# An antibody Fv against yeast MDY2

The surface this antibody covers on the ubiquitin-like protein MDY2 of Saccharomyces cerevisiae is a patch of β-strands and adjoining loops, where hydrophobic side chains lie among several lysines. All structures and binding effects described here are computed, and none is measured.

Target: MAHHHHHHVDDDDKMDNAAVHLTLKKIQAPKFSIEHDFSPSDTILQIKQHLISEEKASHISEIKLLLKGKVLHDNLFLSDLKVTPANSTITVMIKPNP

Starting design: VH: QVQLVQSGAEVKKPGSSVKVSCKASGGSISRFIISWVRQAPGQGLEWMGWIIPKDGITNYAQKFQGRVIITADESSNTAYMELNSLKSEDTAVYYCAKDRDFIDYDDDNINIDALGIWGQGTMVTVSS VL: DIVLTQTPLSLPVSLGDQASISCRSSQSYLDYDGDYLLHWYLQKPGQSPKLLIYKVSNRFSGVPDRFSGSGSGTDFTLKISRVEAEDLGVYFCSQTRSYEGTTFGAGTKLELK

Folding the sequences together gives this model.
């Protein structure tokens, strides 16, 4: 069956197999903005791990993530976030190195 | 409820540093952001930066980047603002203020997103 | 970079007058919930600033109903329906941009004629 246009089916919810495209934007100097595709089954912890793999931080404990100005706990699944094309930016705050 | 009490007035020479304290009572500084704002004599208000005391995460206004250091000590429930390489134009009253609370993503609570509680201010005079 | 322009810079009044203070922002900014984070503070002589109005029109706790705020886009107004002696001082508007920072207007001194 081709993709069916049910009225109760939200595009974001029913694209569970589709990547979750996020912009990770650090607002403190030095600033950065990077994009990445995650799995809907990833958690917020995987975003922090990605930032470490991109050498943006050294430890998980240095990183705080927010969506719509609210704090994202590590154990939240990306599929539970209400991400839309118009609101896919995660605010990144990083504790500066000593 | 939350109250902010600042350290006393200081007189400094050019080129020196000052560190102003801001002690909270009636609530833990771990629950909110603290901003620092200054006011030169007869002038307006100027935001300097904020800190998340729980994490030590800071953000500074571009004008003060490199000269200001904002810190916090959860055990004493106190935040600090240090301004280095002082000049006469740094003569001002320095305020700390309670900024927004942290709200979890699933929480329906609403911030006022304004500086609702202010310390009494600390006069710093920079003169030869 | 947002600049807030307050007019007038000085507002002489008699007690009982209406007063109106303007704050114009160089850019329109809405937060994630569609709110303008535009606030008003009063600083009385020798005192710290105190919050009066948050998010354009919401009176902070303990603020008398003679104070009202309005506006949208880039144009915002604070009104005092009947000025009392305790209302004298300097009024500042401010705009918060999420976690990026806060900007203040230059202030409006409300003073007796």

Numbering runs sequentially along each chain. Binder residues are marked VH or VL, and unmarked residues belong to the target. Each candidate is made from the running best and compared with it.

## The CDR-H2 edge and the CDR3 loops

Q: Candidate 1 combines VH I52E, D55R, T58N and D104Q. VH I52 packs against K64, VH D55 forms a salt bridge with it, the VH T58 backbone hydrogen-bonds to Q28, and VH D104 hydrogen-bonds to H73. What happens?

A: It is expected to be a much weaker binder, and no reliable pose emerges. Putting arginine opposite a lysine plausibly turns attraction into repulsion, though any of the four mutations could contribute.

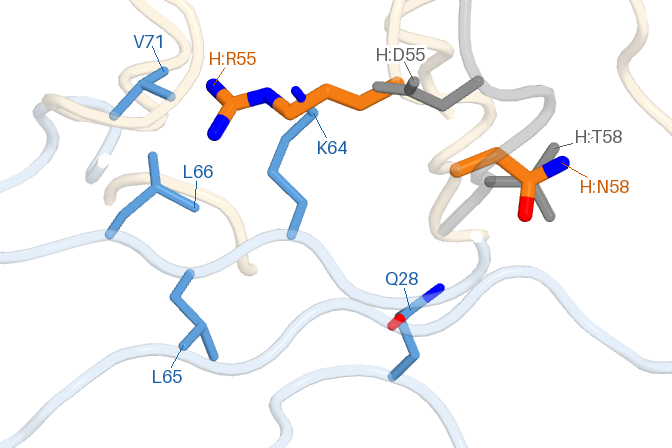
VH D55R and T58N on the earlier design's pose near Q28 and K64, with old side chains gray, new ones orange and target residues blue. Throughout, dashed lines are the polar contacts of just the one model drawn; the text follows the consensus of the predictions, so the two can differ.

Q: Candidate 2 carries VH I57E, D104Y and Y105W with VL Y99N. VH I57 lies against K64, M93 and K95, VH D104 against H73, VH Y105 against L67, K70, L72, L76 and L81, and VL Y99 against I27, L66, G69 and M93. How does it compare?

A: A much weaker binder is expected, in a different pose. VH Y104 and W105 land by M93, VH E57 only grazes K68, and VL N99 moves to L67 and L81. Two polar replacements probably undermine the original hydrophobic packing.

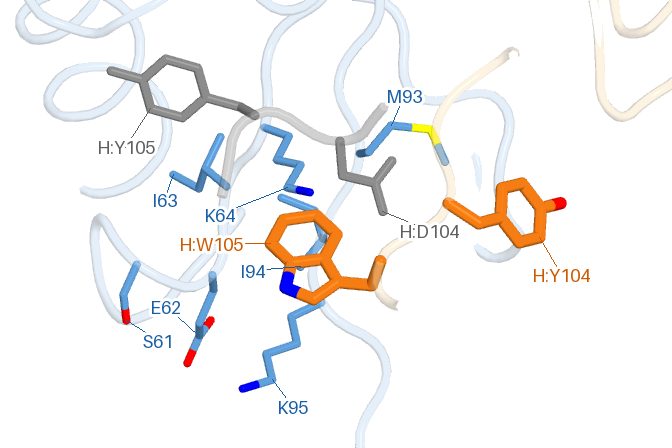
VH Y105W and D104Y near K64, M93 and K95, with the old binder laid onto the new pose.

Q: Candidate 3 makes VH N109K and N111D with VL R97V and S98D. None of the old residues touches the target steadily. Does binding change?

A: It is expected to be a stronger binder and becomes the running best. VL D98 just brushes T91 and the others stay clear, so contacts do not explain the gain. A lower net charge may suit this lysine-rich surface.

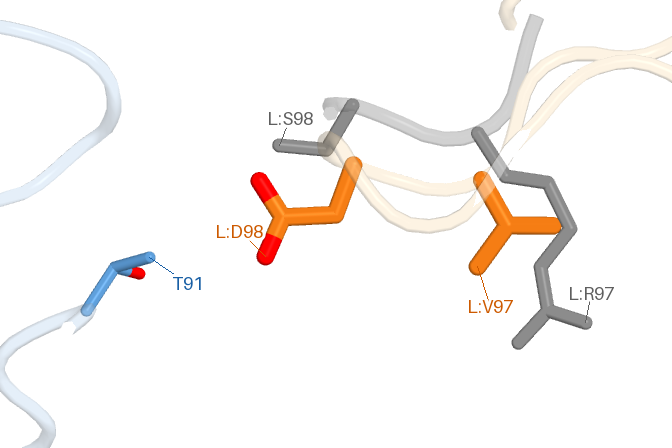
VL S98D and R97V, with target T91.

Q: Candidate 4 tries VH T58Y and D104E, at the backbone bond to Q28 and the bond to H73, respectively. What follows?

A: Predicted binding is about the same, so the running best stays. VH Y58 keeps the Q28 bond, which needs no particular side chain, and adds packing on P96. VH E104 exchanges H73 for V71.

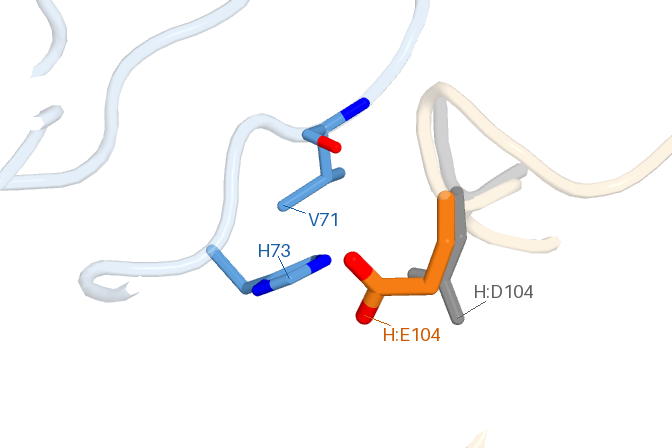
VH D104E beside target V71 and H73.

Q: Candidate 5 joins VH W50F, D104N and D106M to VL Y99I. VH W50 rests on M93, VH D104 bonds to H73, and VH D106 has no steady partner. VL Y99 covers I27, L66 and M93 and bonds to the G69 backbone. What is the effect?

A: The expectation is a weaker binder. VH F50 keeps M93 and VH M106 reaches L76, but VH N104 loses H73, and VL I99 holds only L66 and M93. The lost hydrogen bonds and smaller side chains may outweigh the added packing.

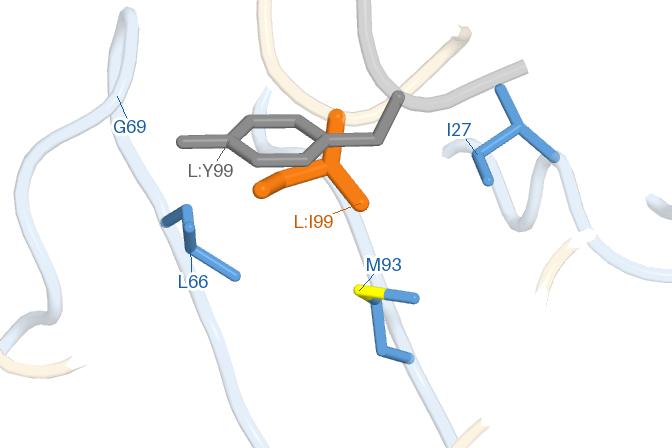
VL Y99I among target I27, L66, G69 and M93.

## The loop around K68 and its neighbors

Q: Candidate 6 pairs VH Y105L with VL Y32E. The VH tyrosine packs on K70 and several leucines, and the VL tyrosine on K68 and G69. How does it fare?

A: This one is expected to be a weaker binder. VH L105 has no lasting contact, VL E32 keeps only K68, and VH I103 loses its backbone bond to V71. Glutamate faces a lysine here, but apparently charge cannot make up for the packing lost with the two rings.

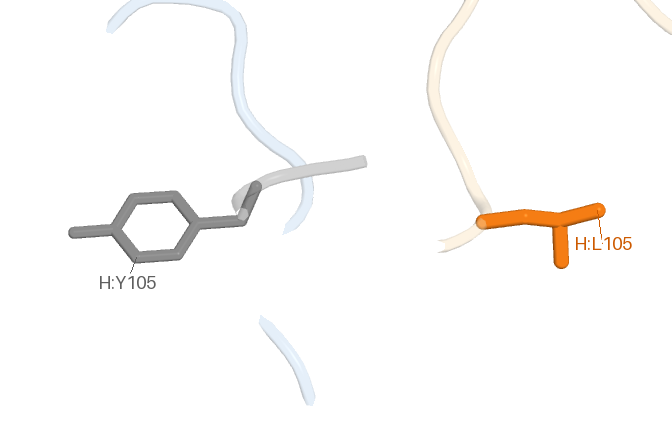
VH Y105L, with the old binder laid onto the new pose and no target residue close enough to draw.

Q: Candidate 7 introduces VH D99G and VL D31N, replacing two aspartates without steady target contacts. What results?

A: A stronger binder is expected, and both mutations are carried forward. Neither touches the target, yet the pose shifts. VH D108 forms a backbone bond with V71, VH K109 meets G69 and VH Q65 meets A29, while VH I52 and F102 leave K64. The benefit is probably indirect, through loop shape. Since two acids are gone, negative charge alone is a poor guide.

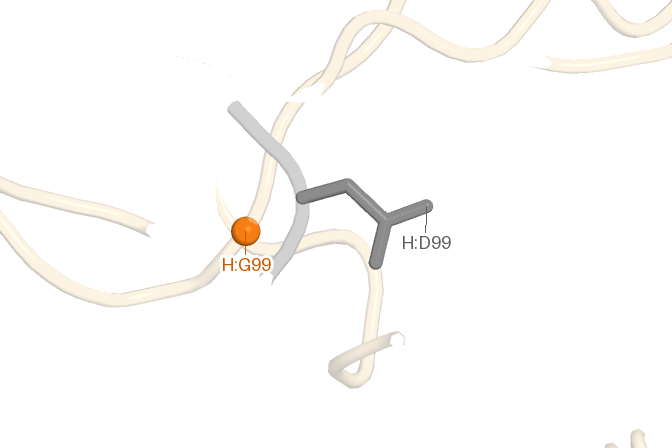
VH D99G, with no target residue near enough to draw.

Q: Candidate 8 has VH I57H, where isoleucine spans K64, M93 and K95, and VL Y32L, where tyrosine covers K68 and G69. What is the result?

A: It is expected to be a far weaker binder, with no dependable pose. Histidine may suit the methionine and lysine stems poorly, and leucine lacks a flat ring to lay against the loop.

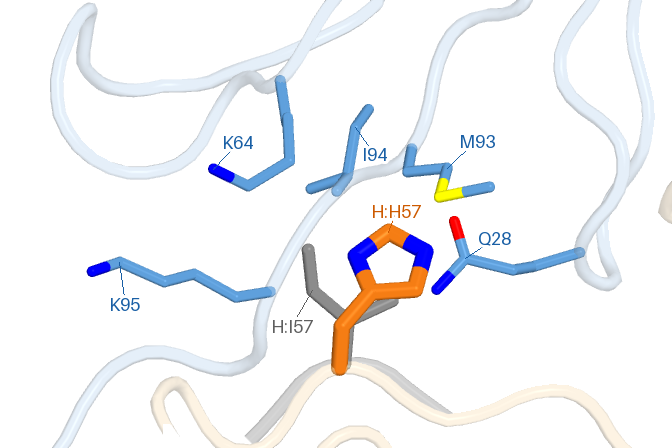
VH I57H on the earlier design's pose near K64, M93 and K95.

Q: Candidate 9 makes VH I33V, G99D, K109R and D111N. VH K109 packs on G69, VH D111 skims it, and the other two have no steady partner. What changes?

A: Expected binding is essentially unchanged, and the mutations are dropped. The pose shifts, VH R109 grazes K70, and the other three make no steady contact. VH D108 loses V71 as VH F102 regains it, so the exchanges may cancel. Glycine at VH 99 does not appear indispensable.

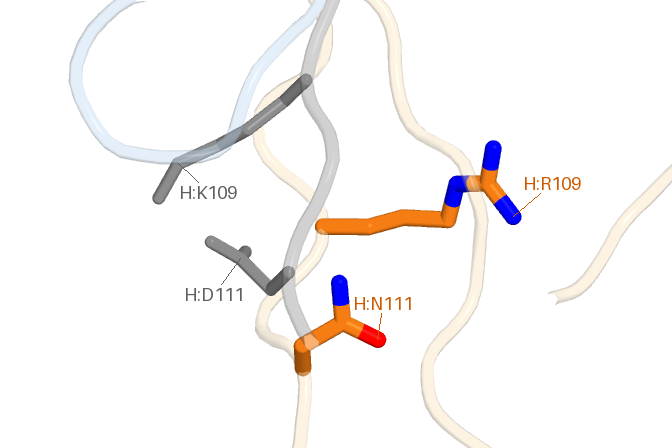
VH K109R and D111N, with the old binder laid onto the new pose and no target residue in range.

## The I27 and M93 patch and its rim

Q: Candidate 10 tests VH I57L and N59I. VH I57 touches K64, M93 and K95, and VH N59 touches I27 and Q28. How do the two aliphatic replacements do?

A: They are expected to give a much weaker binder. VH L57 keeps all three partners, while VH I59 trades Q28 for M93. Farther away, VL Y32 leaves G69 for L67 and a backbone bond with K68. Exact shape seems to matter more here than added hydrophobicity.

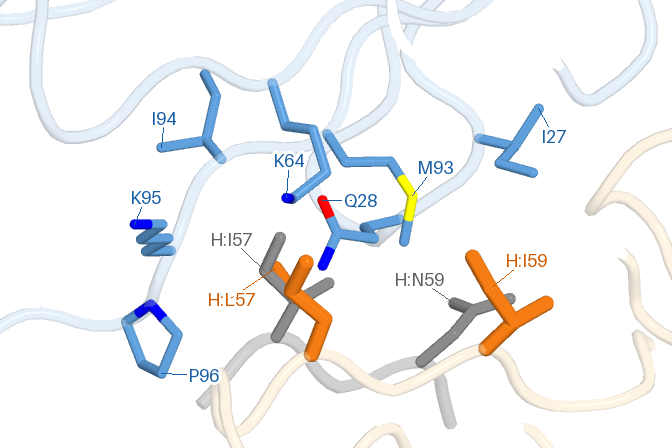
VH I57L and N59I near I27, Q28, K64 and M93.

Q: Candidate 11 combines VH K109T, at a residue packing on G69, with VL F60Y, which has no steady contact. What is the outcome?

A: Predicted binding stays about level, and the running best is retained. VH T109 hydrogen-bonds to K70, perhaps an even exchange, and VL Y60 stays clear of the target.

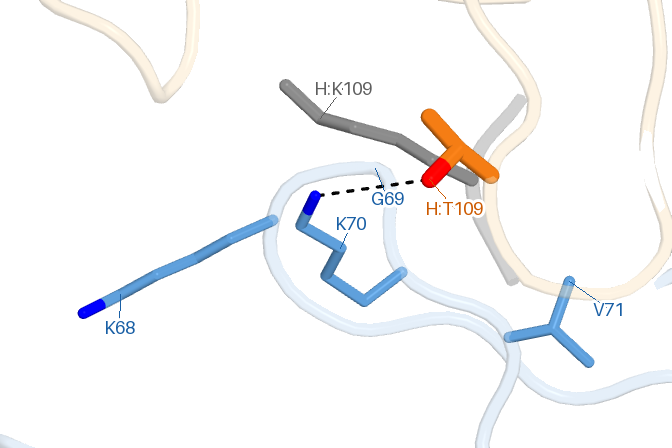
VH K109T beside target K68, G69, K70 and V71.

Q: Candidate 12 carries VH W50F, T58V and N59H with VL Y99K. VH W50 touches M93, VH T58 bonds to Q28, VH N59 meets I27 and Q28, and VL Y99 now covers I27, T91 and M93. What happens?

A: A far weaker binder is expected, and its pose cannot be placed with confidence. A lysine on hydrophobic surface near other lysines is a plausible cause, although three further mutations accompany it.

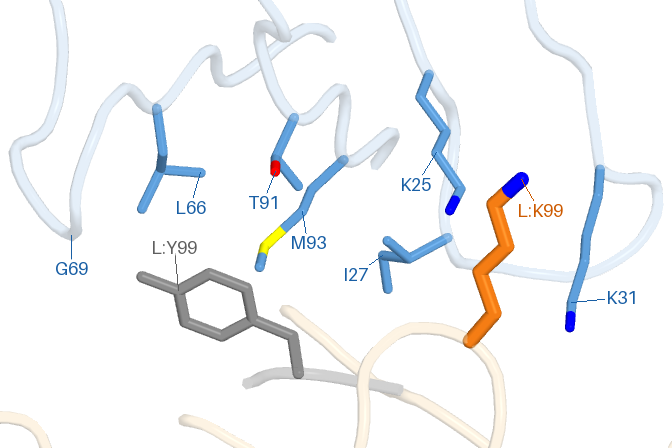
VL Y99K on the earlier design's pose near K25, I27, T91 and M93.

Q: Candidate 13 makes VL Y32T and Y99Q, replacing the rings over K68 and G69 and over I27, T91 and M93. How does it compare?

A: It is expected to be a weaker binder. VL T32 retains only K68, and VL Q99 merely brushes I27, L66 and G69. These smaller polar side chains probably cover too little surface.

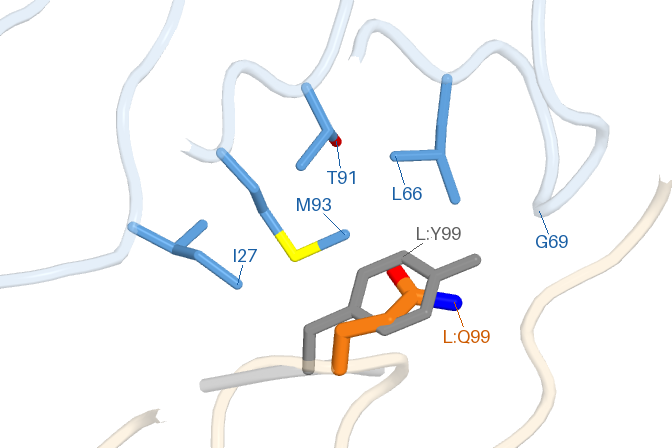
VL Y99Q near target I27, L66, T91 and M93.

Q: Candidate 14 pairs VH G56N, at a glycine grazing P96, with VH N59T, at the contact with I27 and Q28. What follows?

A: The pair is expected to make a much weaker binder. VH N56 packs on P96, but VH T59 keeps only I27, the VH T58 bond to Q28 disappears, and VL Y32 again moves toward L67. Either mutation could distort CDR-H2, since glycine permits unusual turns and threonine branches close to the backbone.

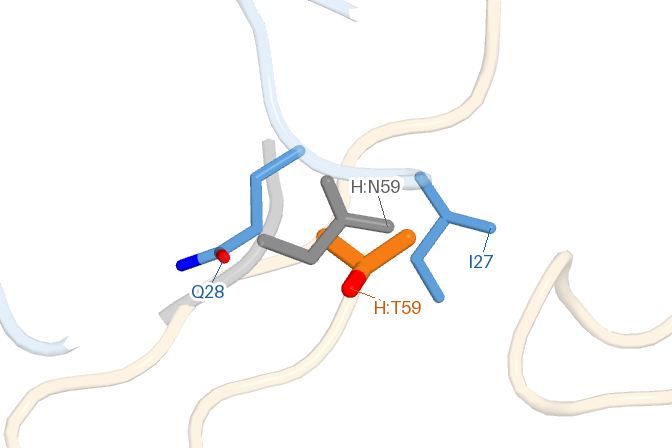
VH N59T beside target I27 and Q28.

Q: Candidate 15 tries VL Y32A, at K68 and G69, and VL Y99F, at I27, T91 and M93. What is the effect?

A: Here a much weaker binder is expected. VL A32 touches only K68, and VL F99 keeps I27 and M93 but swaps T91 for L66. The loss could come from the missing ring, the missing hydroxyl or both.

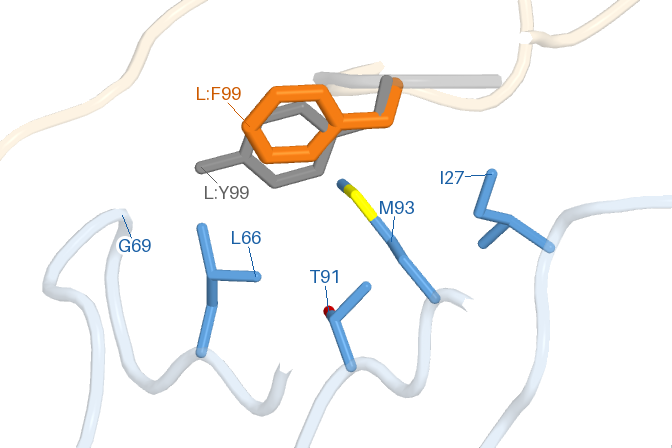
VL Y99F among target I27, L66, T91 and M93.

## CDR-H3 and the flanking contacts

Q: Candidate 16 makes VH F102G and Y105I. Neither ring has a steady target contact in the current pose. How does it fare?

A: It is expected to be a stronger binder and takes over as the running best. Neither new residue touches the target steadily, so contacts offer no explanation. Shedding unused bulk may help the loop settle. In candidate 6, by contrast, VH Y105 was replaced while still engaged.

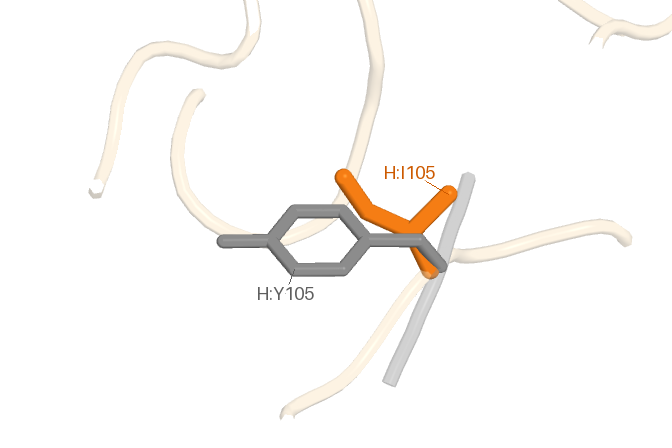
VH Y105I, with no target residue close enough to show.

Q: Candidate 17 combines VH N59S and D111E with VL Y32M and E100K. VH N59 touches I27, VH D111 skims G69, VL Y32 covers K68 and G69, and VL E100 packs on I27 and forms a salt bridge with K25. What results?

A: The expectation is a far weaker binder. VH S59 keeps I27, VH E111 grazes K68 and G69, and VL M32 lies along L67, K68 and K70. VL K100 loses the salt bridge and hardly reaches I27. That charge reversal is a likely contributor, though it is not tested alone.

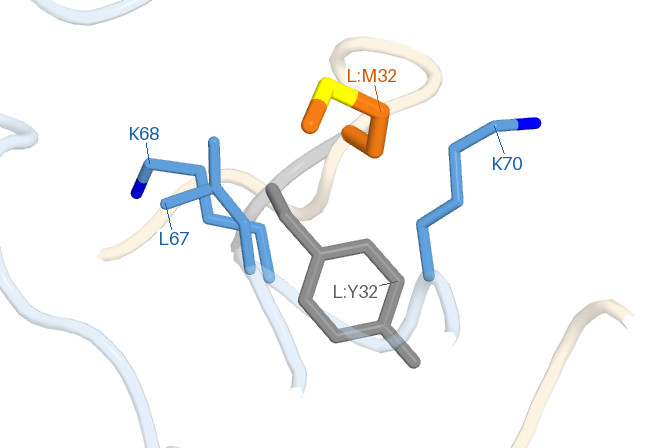
VL Y32M near L67, K68 and K70, with the old binder laid onto the new pose.

Q: Candidate 18 has VH N59V, at the I27 contact, and VH D107I, at a residue whose backbone bonds to H73. What happens?

A: It is expected to be a much weaker binder. VH V59 still meets I27, but VH I107 loses the bond and only brushes V71 and H73. VL Y99 leaves I27 and VL Y32 leaves G69, suggesting that the disturbance spreads across the interface.

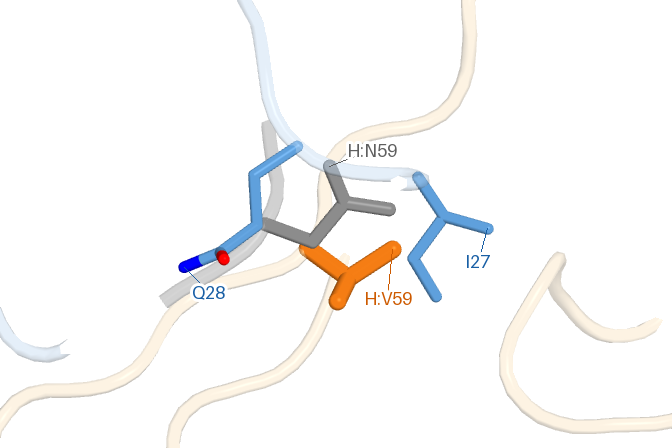
VH N59V next to target I27 and Q28.

## What MDY2 wants from a binder

Candidate 16 is the overall best and is expected to be a much stronger binder than the start, with a confidently modelled interface. It carries VH D99G, F102G, Y105I, N109K and N111D, plus VL D31N, R97V and S98D.

Final design: VH: QVQLVQSGAEVKKPGSSVKVSCKASGGSISRFIISWVRQAPGQGLEWMGWIIPKDGITNYAQKFQGRVIITADESSNTAYMELNSLKSEDTAVYYCAKGRDGIDIDDDKIDIDALGIWGQGTMVTVSS VL: DIVLTQTPLSLPVSLGDQASISCRSSQSYLNYDGDYLLHWYLQKPGQSPKLLIYKVSNRFSGVPDRFSGSGSGTDFTLKISRVEAEDLGVYFCSQTVDYEGTTFGAGTKLELK

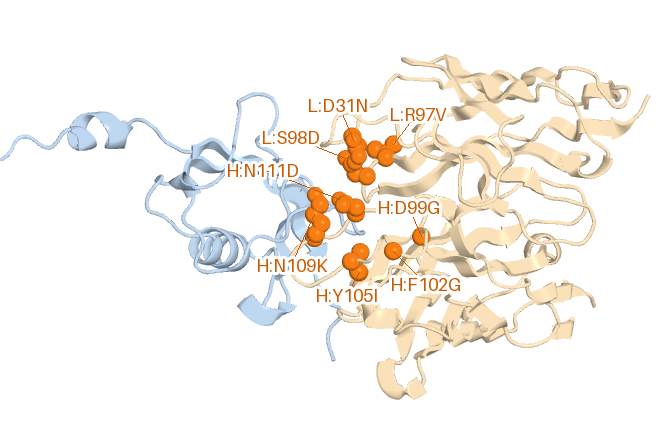
The final complex, with the target pale blue, the binder pale orange and side chains that differ from the start as orange spheres.

The predictions favor hydrophobic cover for I27 and M93, supplied by VH W50, VH I57 and VL Y99, and a tyrosine at VL 32 against K68 and G69. They also favor the small polar VH N59 beside I27. Every candidate that alters one of these positions is predicted to bind more weakly, though each carries several mutations.

Acids fit where they meet a particular lysine, as VH D55 does with K64 and VL E100 with K25. Backbone hydrogen bonds link VH T58 to Q28, VH D107 to H73, VH D108 to V71 and VH I110 to G69, and the VH I110 side chain packs on K64, L66 and V71.

The predicted gains all come from positions with no steady contact when mutated, mostly in the CDR3 loops, while VH 109 appears tolerant. The predictions favor exploring such supporting positions, and avoiding positive charges opposite the lysines, replacement of the two VL tyrosines and reshaping of CDR-H2 at VH 57 and 59.